Client: The target is the quinol monooxygenase YgiN from Pseudomonadota: MTIIVAGKLLLKAGMREEFIEKSIPAILLARQNKACVDFSVSPDSVDANRVNIFEQWTTEEALTKFRDSGPESDTLSMVEVVDIKEFTL

The starting design is an 88-residue minibinder: GALLFFFFPGMSAEAATIIAQFMIELAKKPGKRFDRLFQRNVKEWKKEGYKLTPEQRERALRILRREYPGVDIKDFEEFLDKLQEYSQ

This is the structural model for those sequences.
Amino acid sequence: MTIIVAGKLLLKAGMREEFIEKSIPAILLARQNKACVDFSVSPDSVDANRVNIFEQWTTEEALTKFRDSGPESDTLSMVEVVDIKEFTL
Amino acid sequence: GALLFFFFPGMSAEAATIIAQFMIELAKKPGKRFDRLFQRNVKEWKKEGYKLTPEQRERALRILRREYPGVDIKDFEEFLDKLQEYSQ
């Protein structure tokens, strides 16, 4: 089973660097997960207020458990648009 | 990452986006009515057959209170009530 979670976030002006920095602990934790093939939060090359999201997981169970783990973050208030989709291949 | 806190157990990224985007819009313009956005999101939720458990409802309220202190929680509660009605 392959689950892809991908899309974009549009952020408030000036917040992209902090958003990415605050995401690093979750990125590292995900990349250590046996069921996580890849996990990235990347600055967009054209839009300075955009990050691109890519995740690949081998099981829905592991993805669900990861989503429910770790400390809650305060980064939602940096976000203006959420455009993320999930695909099961 | 910040987005992972909007993806509740058993909820797709699309379902979580509906909830998160409504929070974001409430916070942008306090006191403004969002009737069109409200009805569109409830209709999409029903069409797609998404479900909202009591635990997911409580988590969404906790996130709103923490991320947007001072935002009127009543409009968000009404939204979640509608989503929960259509989850049956």
């Amino acid at each position: 089973m392959t689950i892809i979670v991908a899309g974009k976030l549009l952020l408030k002006a000036g917040m992209r660097e902090e958003f990415i920095e605050k995401s690093i602990p979750a990125i590292l934790l995900a990349r250590q997960n046996k069921a996580c093939v890849d996990f990235s939060v990347s600055p967009d090359s054209v839009d300075a207020n955009r990050v691109n999201i890519f995740e690949q997981w081998t099981t829905e169970e592991a993805l669900t458990k990861f989503r429910d783990s770790g400390p809650e973050s305060d980064t939602l208030s940096m976000v203006e648009v959420v455009d993320i989709k999930e695909f099961t291949l | 990452g910040a987005l992972l806190f909007f993806f509740f157990p058993g909820m797709s990224a699309e379902a979580a986006t509906i909830i998160a985007q409504f929070m974001i819009e409430l916070a942008k313009k306090p006191g403004k009515r969002f009737d069109r956005l409200f009805q569109r999101n409830v209709k999409e939720w029903k069409k797609e057959g998404y479900k909202l458990t009591p635990e997911q409802r409580e988590r969404a309220l906790r996130i709103l209170r923490r991320e947007y202190p001072g935002v009127d929680i009543k409009d968000f509660e009404e939204f979640l009530d509608k989503l929960q009605e259509y989850s049956q």

Where do they meet?

Consultant: The binder's opening loop lies by target F39, I53 and R67–S73. Its first helix crosses target L76 and the E80–E86 strand, while its third helix and the following Y68 face target E72–S77. All complexes here are modelled, so both the structures and the binding outcomes are predictions, not measurements.

Client: What does the first trial, G1Y/F7Y/Q21R/I24W, do?

Consultant: It is predicted to weaken binding greatly. Originally, binder F7 rests on target R67 and I84, Q21 hydrogen-bonds to the target's E80 and V82 backbone, and I24 fits against target L76, V79 and E80. Larger side chains may crowd these spots, but the variant cannot be placed reliably, so the cause stays open.

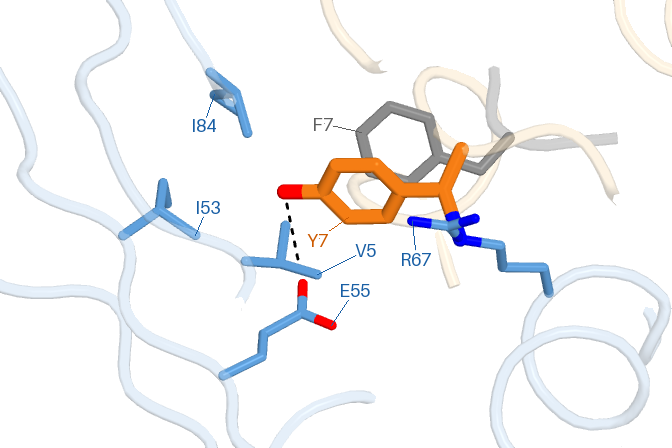
F7Y near target R67 and I84, with the old side chain gray, the new one orange and target residues blue. Each close-up shows one of several predicted models, with close polar atoms joined by dashes; the text follows the consensus of the predictions, so the two can differ.

Client: And Y68F?

Consultant: Predicted binding is essentially unchanged, and the baseline stays. Phenylalanine loses the hydrogen bond to the target's L76 backbone but still covers L76 and S77, suggesting that the ring matters more than the hydroxyl.

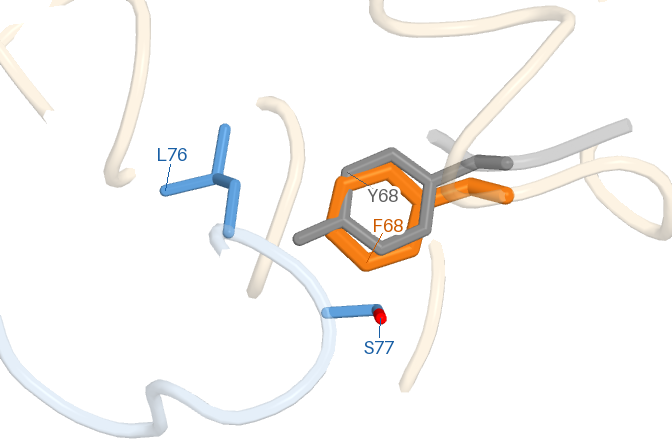
Y68F beside target L76 and S77.

Client: What about L3M/F5H/I63W/R66Y?

Consultant: This is a poorer predicted binder. M3 moves from target I53 to F19, H5 hydrogen-bonds to the target's G70 backbone, and W63 leans on target L76. However, binder positions 62 and 66 lose their salt bridges to target E72, and binder E67 loses bonds to the D74 and S77 backbone. Those losses may outweigh the gains.

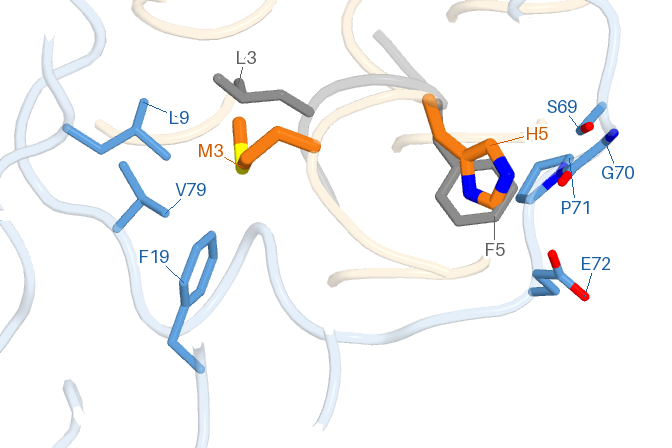
F5H and L3M with target F19, S69, G70 and P71.

Client: How does A2T/L3K/F5K/I24V fare?

Consultant: It is expected to reduce affinity sharply. V24 retains isoleucine's partners, but the lysines only graze target S73 and R67, whereas L3 sat on target I53 and F5 along G70–S73. Putting charges in place of hydrophobic contacts is a plausible cause.

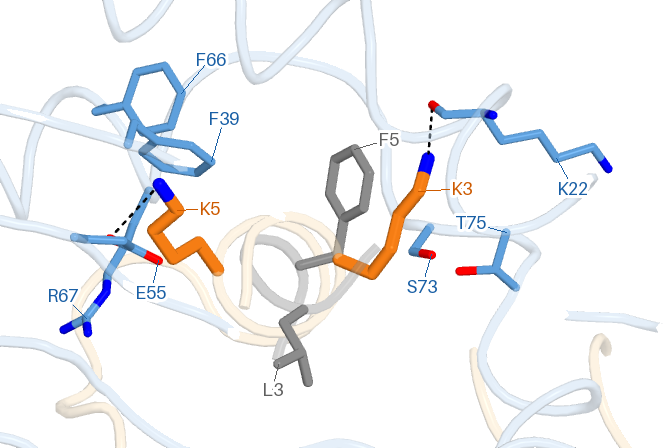
L3K and F5K with target F39, E55, R67 and S73.

Client: And R66L alone?

Consultant: Expected affinity holds about level, so it is not adopted. Leucine gives up the salt bridge to target E72 and the hydrogen bond to the S73 backbone, merely brushing both residues. Those links appear dispensable, perhaps because binder R62 also pairs with E72.

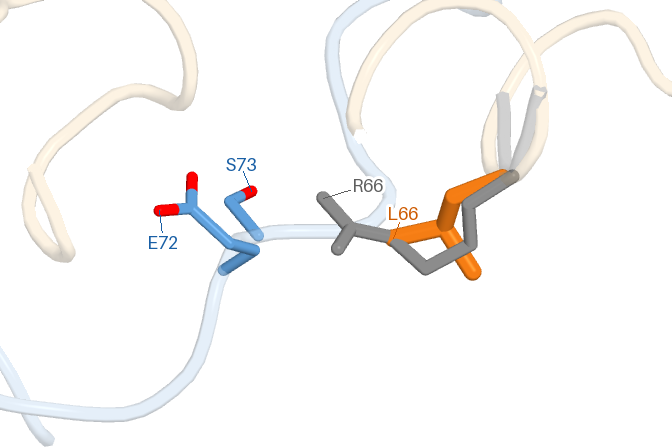
R66L beside target E72 and S73.

Client: What happens with A2P/F6R/R62Y/E67D?

Consultant: The variant is expected to be a weaker binder. Y62 cannot form arginine's salt bridge to target E72, and R6 trades light contact with target L76 for light contact with R67–G70. D67 loses glutamate's hydrogen bonds to the target's D74, L76 and S77 backbone, possibly through shorter reach. No single change can be blamed.

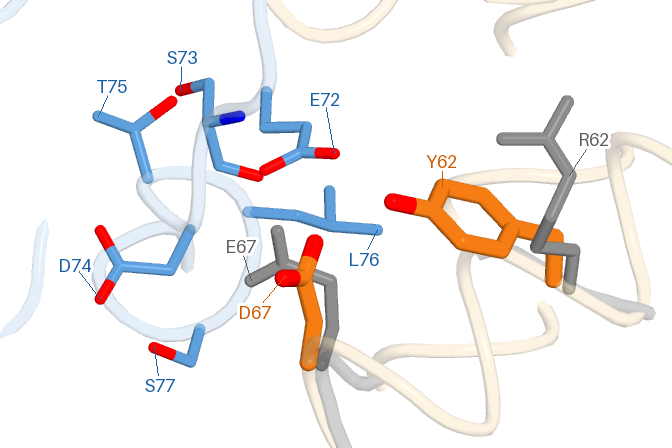
E67D and R62Y along target E72–S77.

Client: And F5Y/I24V/E67L/Y68F?

Consultant: That is a much poorer predicted binder. Its placement is too uncertain to read new contacts. Y68F was tolerated alone, which points toward the other changes or their combination; leucine, for instance, cannot make binder E67's side-chain hydrogen bonds.

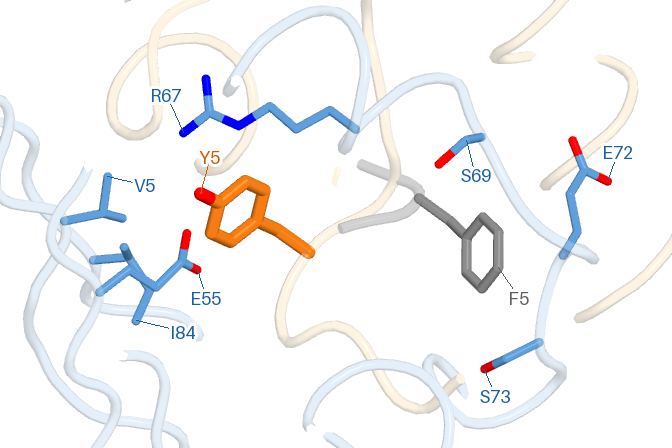
F5Y, with the variant laid onto the earlier design's pose, near target R67, S69, E72 and S73.

Client: What of L4I/K28E/R62K/E67D?

Consultant: Binding is predicted to weaken substantially. I4 leaves target F39, K62 fails to hold target E72, and D67 again lacks the bonds to the target backbone. E28 also brings a negative charge near target E80, which probably adds repulsion.

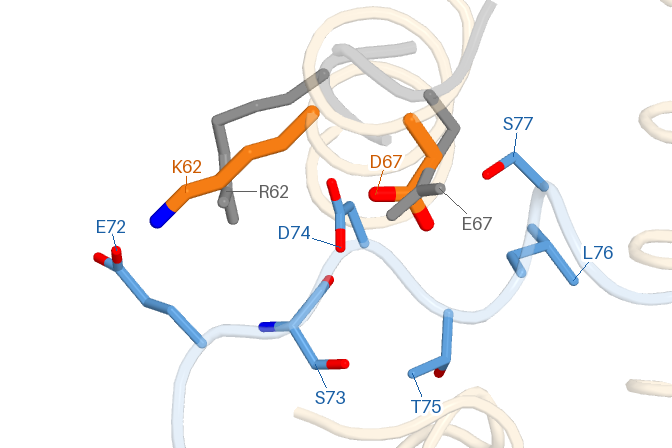
E67D and R62K along target E72–S77.

Client: Does G10K make a difference?

Consultant: It is expected to reduce affinity. Lysine makes fuller contact with target T64, but binder F7 slips off target R67 and binder Y68 loses its hydrogen bond. Since that bond seemed expendable, the contacts explain this only partly. The loop may need glycine's flexibility.

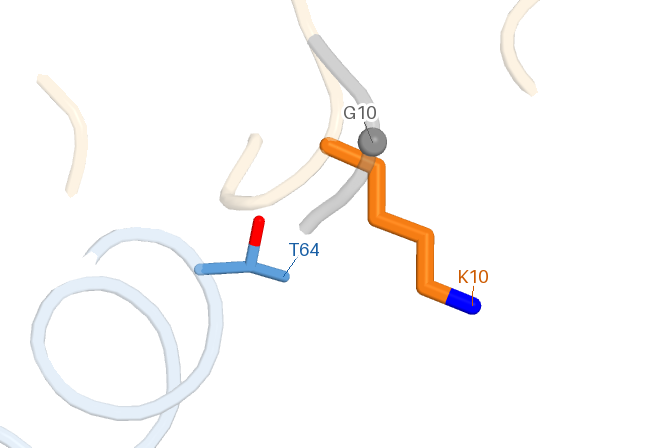
G10K beside target T64.

Client: And E67N?

Consultant: It is predicted to strengthen binding and becomes the baseline. Glutamate hydrogen-bonded to the target backbone at D74, L76 and S77; asparagine does so at S73, T75, L76 and S77. Its amide can both donate and accept hydrogen bonds, and it removes a negative charge beside target D74, which likely suits this acidic stretch. Binder I63 also settles against target E72, while binder R66 loses its salt bridge there.

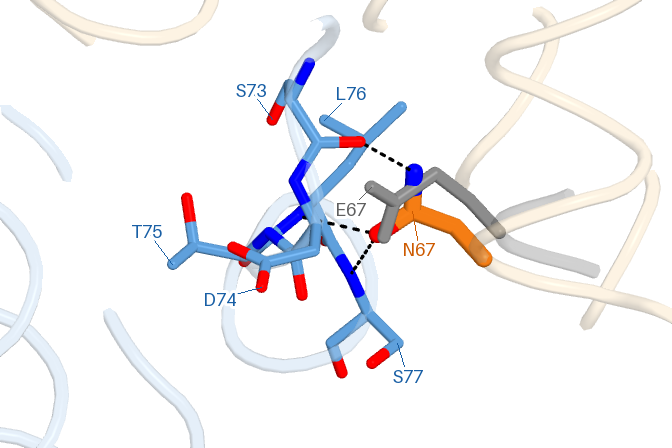
E67N along target S73–S77.

Client: What does Y68V do?

Consultant: It gives a far poorer predicted binder. Valine loses tyrosine's hold on target L76 and S77, and nearby binder I63 and R66 lose contacts too. Given that phenylalanine was tolerated, the likely problem is a side chain too short to cover this patch.

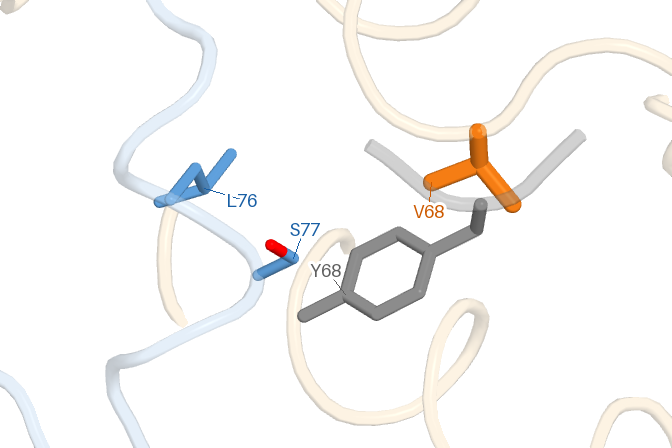
Y68V with target L76 and S77.

Client: How about A13E/T17I/R62H/N67I?

Consultant: The set is expected to reduce affinity markedly. E13 forms a salt bridge with target R67 but abandons alanine's backbone bond to target E86. I17 adds contact with target I84, H62 loses the E72 salt bridge, and I67 loses asparagine's hydrogen bonds. The binder shifts, suggesting that the new contacts cannot replace the old anchors.

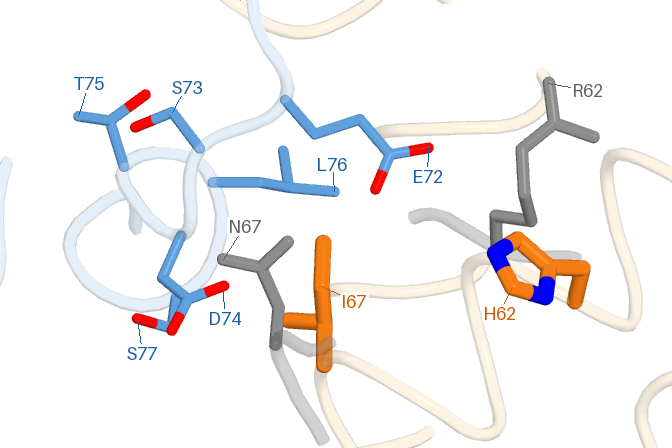
N67I and R62H along target E72–S77.

Client: And F7T?

Consultant: Predicted binding is about the same, so F7 stays. In this baseline the ring only skims target R67, while threonine sits against it, and binder L4 gains contact with target F19 and V41. A large ring seems unnecessary at position 7.

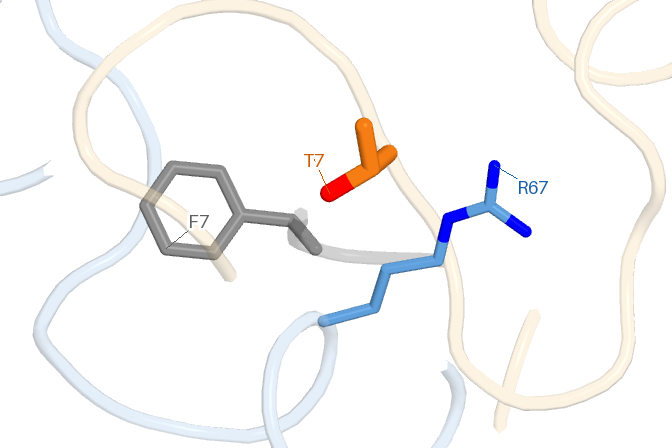
F7T by target R67, with the old binder laid onto the new pose.

Client: What comes of S12P/A20L/K29N/Y68F?

Consultant: This is a better predicted binder, and all four changes enter the baseline. L20 rests on target L76, which alanine scarcely reached, and F68 keeps the ring against L76 and S77. P12 only grazes target E86, and N29 stays clear of the target. Binder F5 gains target F39 and binder F6 gains L9 and L76, although binder M23 leaves L76 and R59 loses its salt bridge to target D68. Fuller hydrophobic burial may explain the gain, but no change can take sole credit.

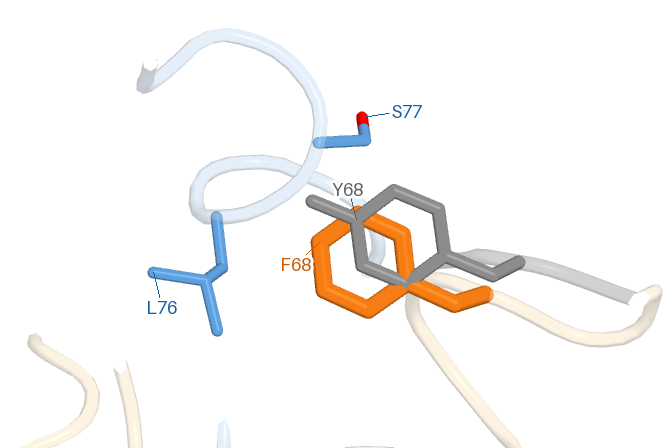
Y68F against target L76 and S77.

Client: And F5L?

Consultant: Expected affinity hardly moves, and F5 is retained. The ring lies against target S23, F39 and V41, whereas leucine only brushes F39 and S73. Binder L4 picks up target S23, so the loop may rearrange to compensate.

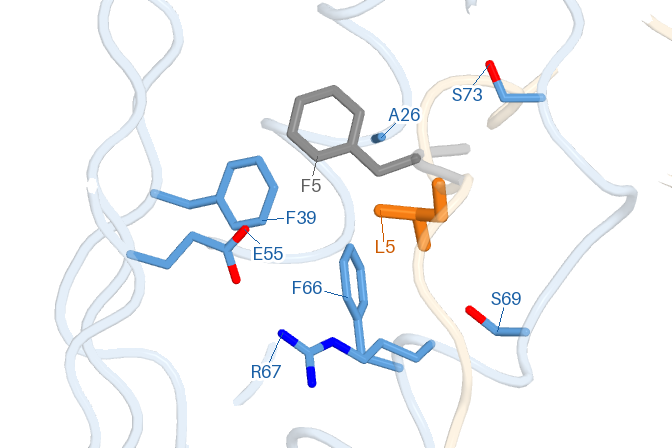
F5L with target A26, F39 and S73.

Client: What about L4I/F8H/A13I/E14M?

Consultant: It is expected to be a much weaker binder. I4 moves from target G70 to F66, and H8 loses a faint contact with target R67. I13 loses the backbone bond to target E86, while M14 loses glutamate's grip on K85 and E86. The whole binder shifts, possibly because the first helix has come loose from that strand.

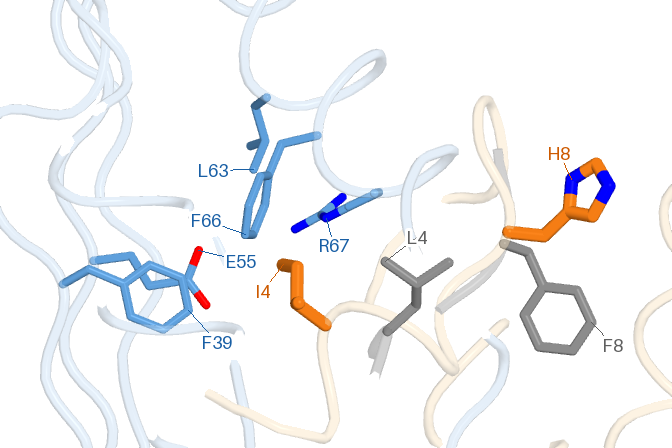
L4I and F8H near target F39, F66 and R67, with the old binder laid onto the new pose.

Client: Which design comes out best overall?

Consultant: The one carrying S12P/A20L/K29N/E67N/Y68F, a far better predicted binder than the start, with a confidently modelled interface: GALLFFFFPGMPAEAATIILQFMIELAKNPGKRFDRLFQRNVKEWKKEGYKLTPEQRERALRILRRNFPGVDIKDFEEFLDKLQEYSQ

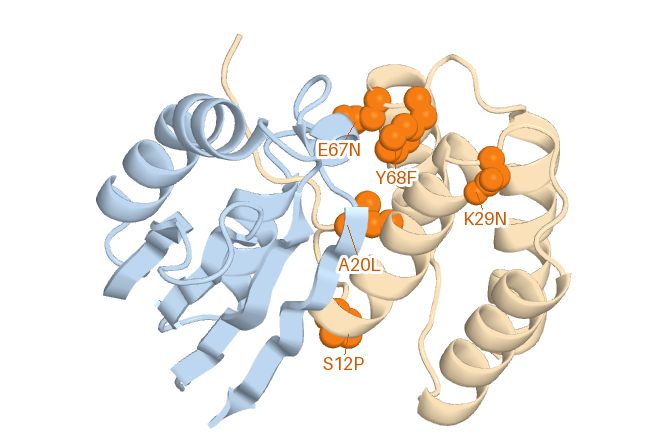
The final complex, with the target pale blue, the binder pale orange and side chains that differ from the start as orange spheres.

Client: So what does this target want from a binder?

Consultant: The predictions favor hydrophobic cover around target L76, supplied by binder F6, L20, I24 and F68. The clearest evidence comes from single changes: asparagine at binder position 67, bonding to the target backbone around T75 and L76, and an aromatic ring at 68, where valine appears too small.

They also favor keeping binder A13, E14 and Q21 hydrogen-bonded to the backbone of the target's E80–E86 strand, though those positions changed only in groups. Binder position 5, facing target F39, accepts phenylalanine or leucine, position 7 tolerates threonine, and the salt bridge from 66 seems optional.

Avoid lysine in place of binder G10. More tentatively, avoid charges at binder positions 3, 5 and 6, larger residues at 13, an acid at 28 near target E80, and aspartate or hydrophobic residues at 67.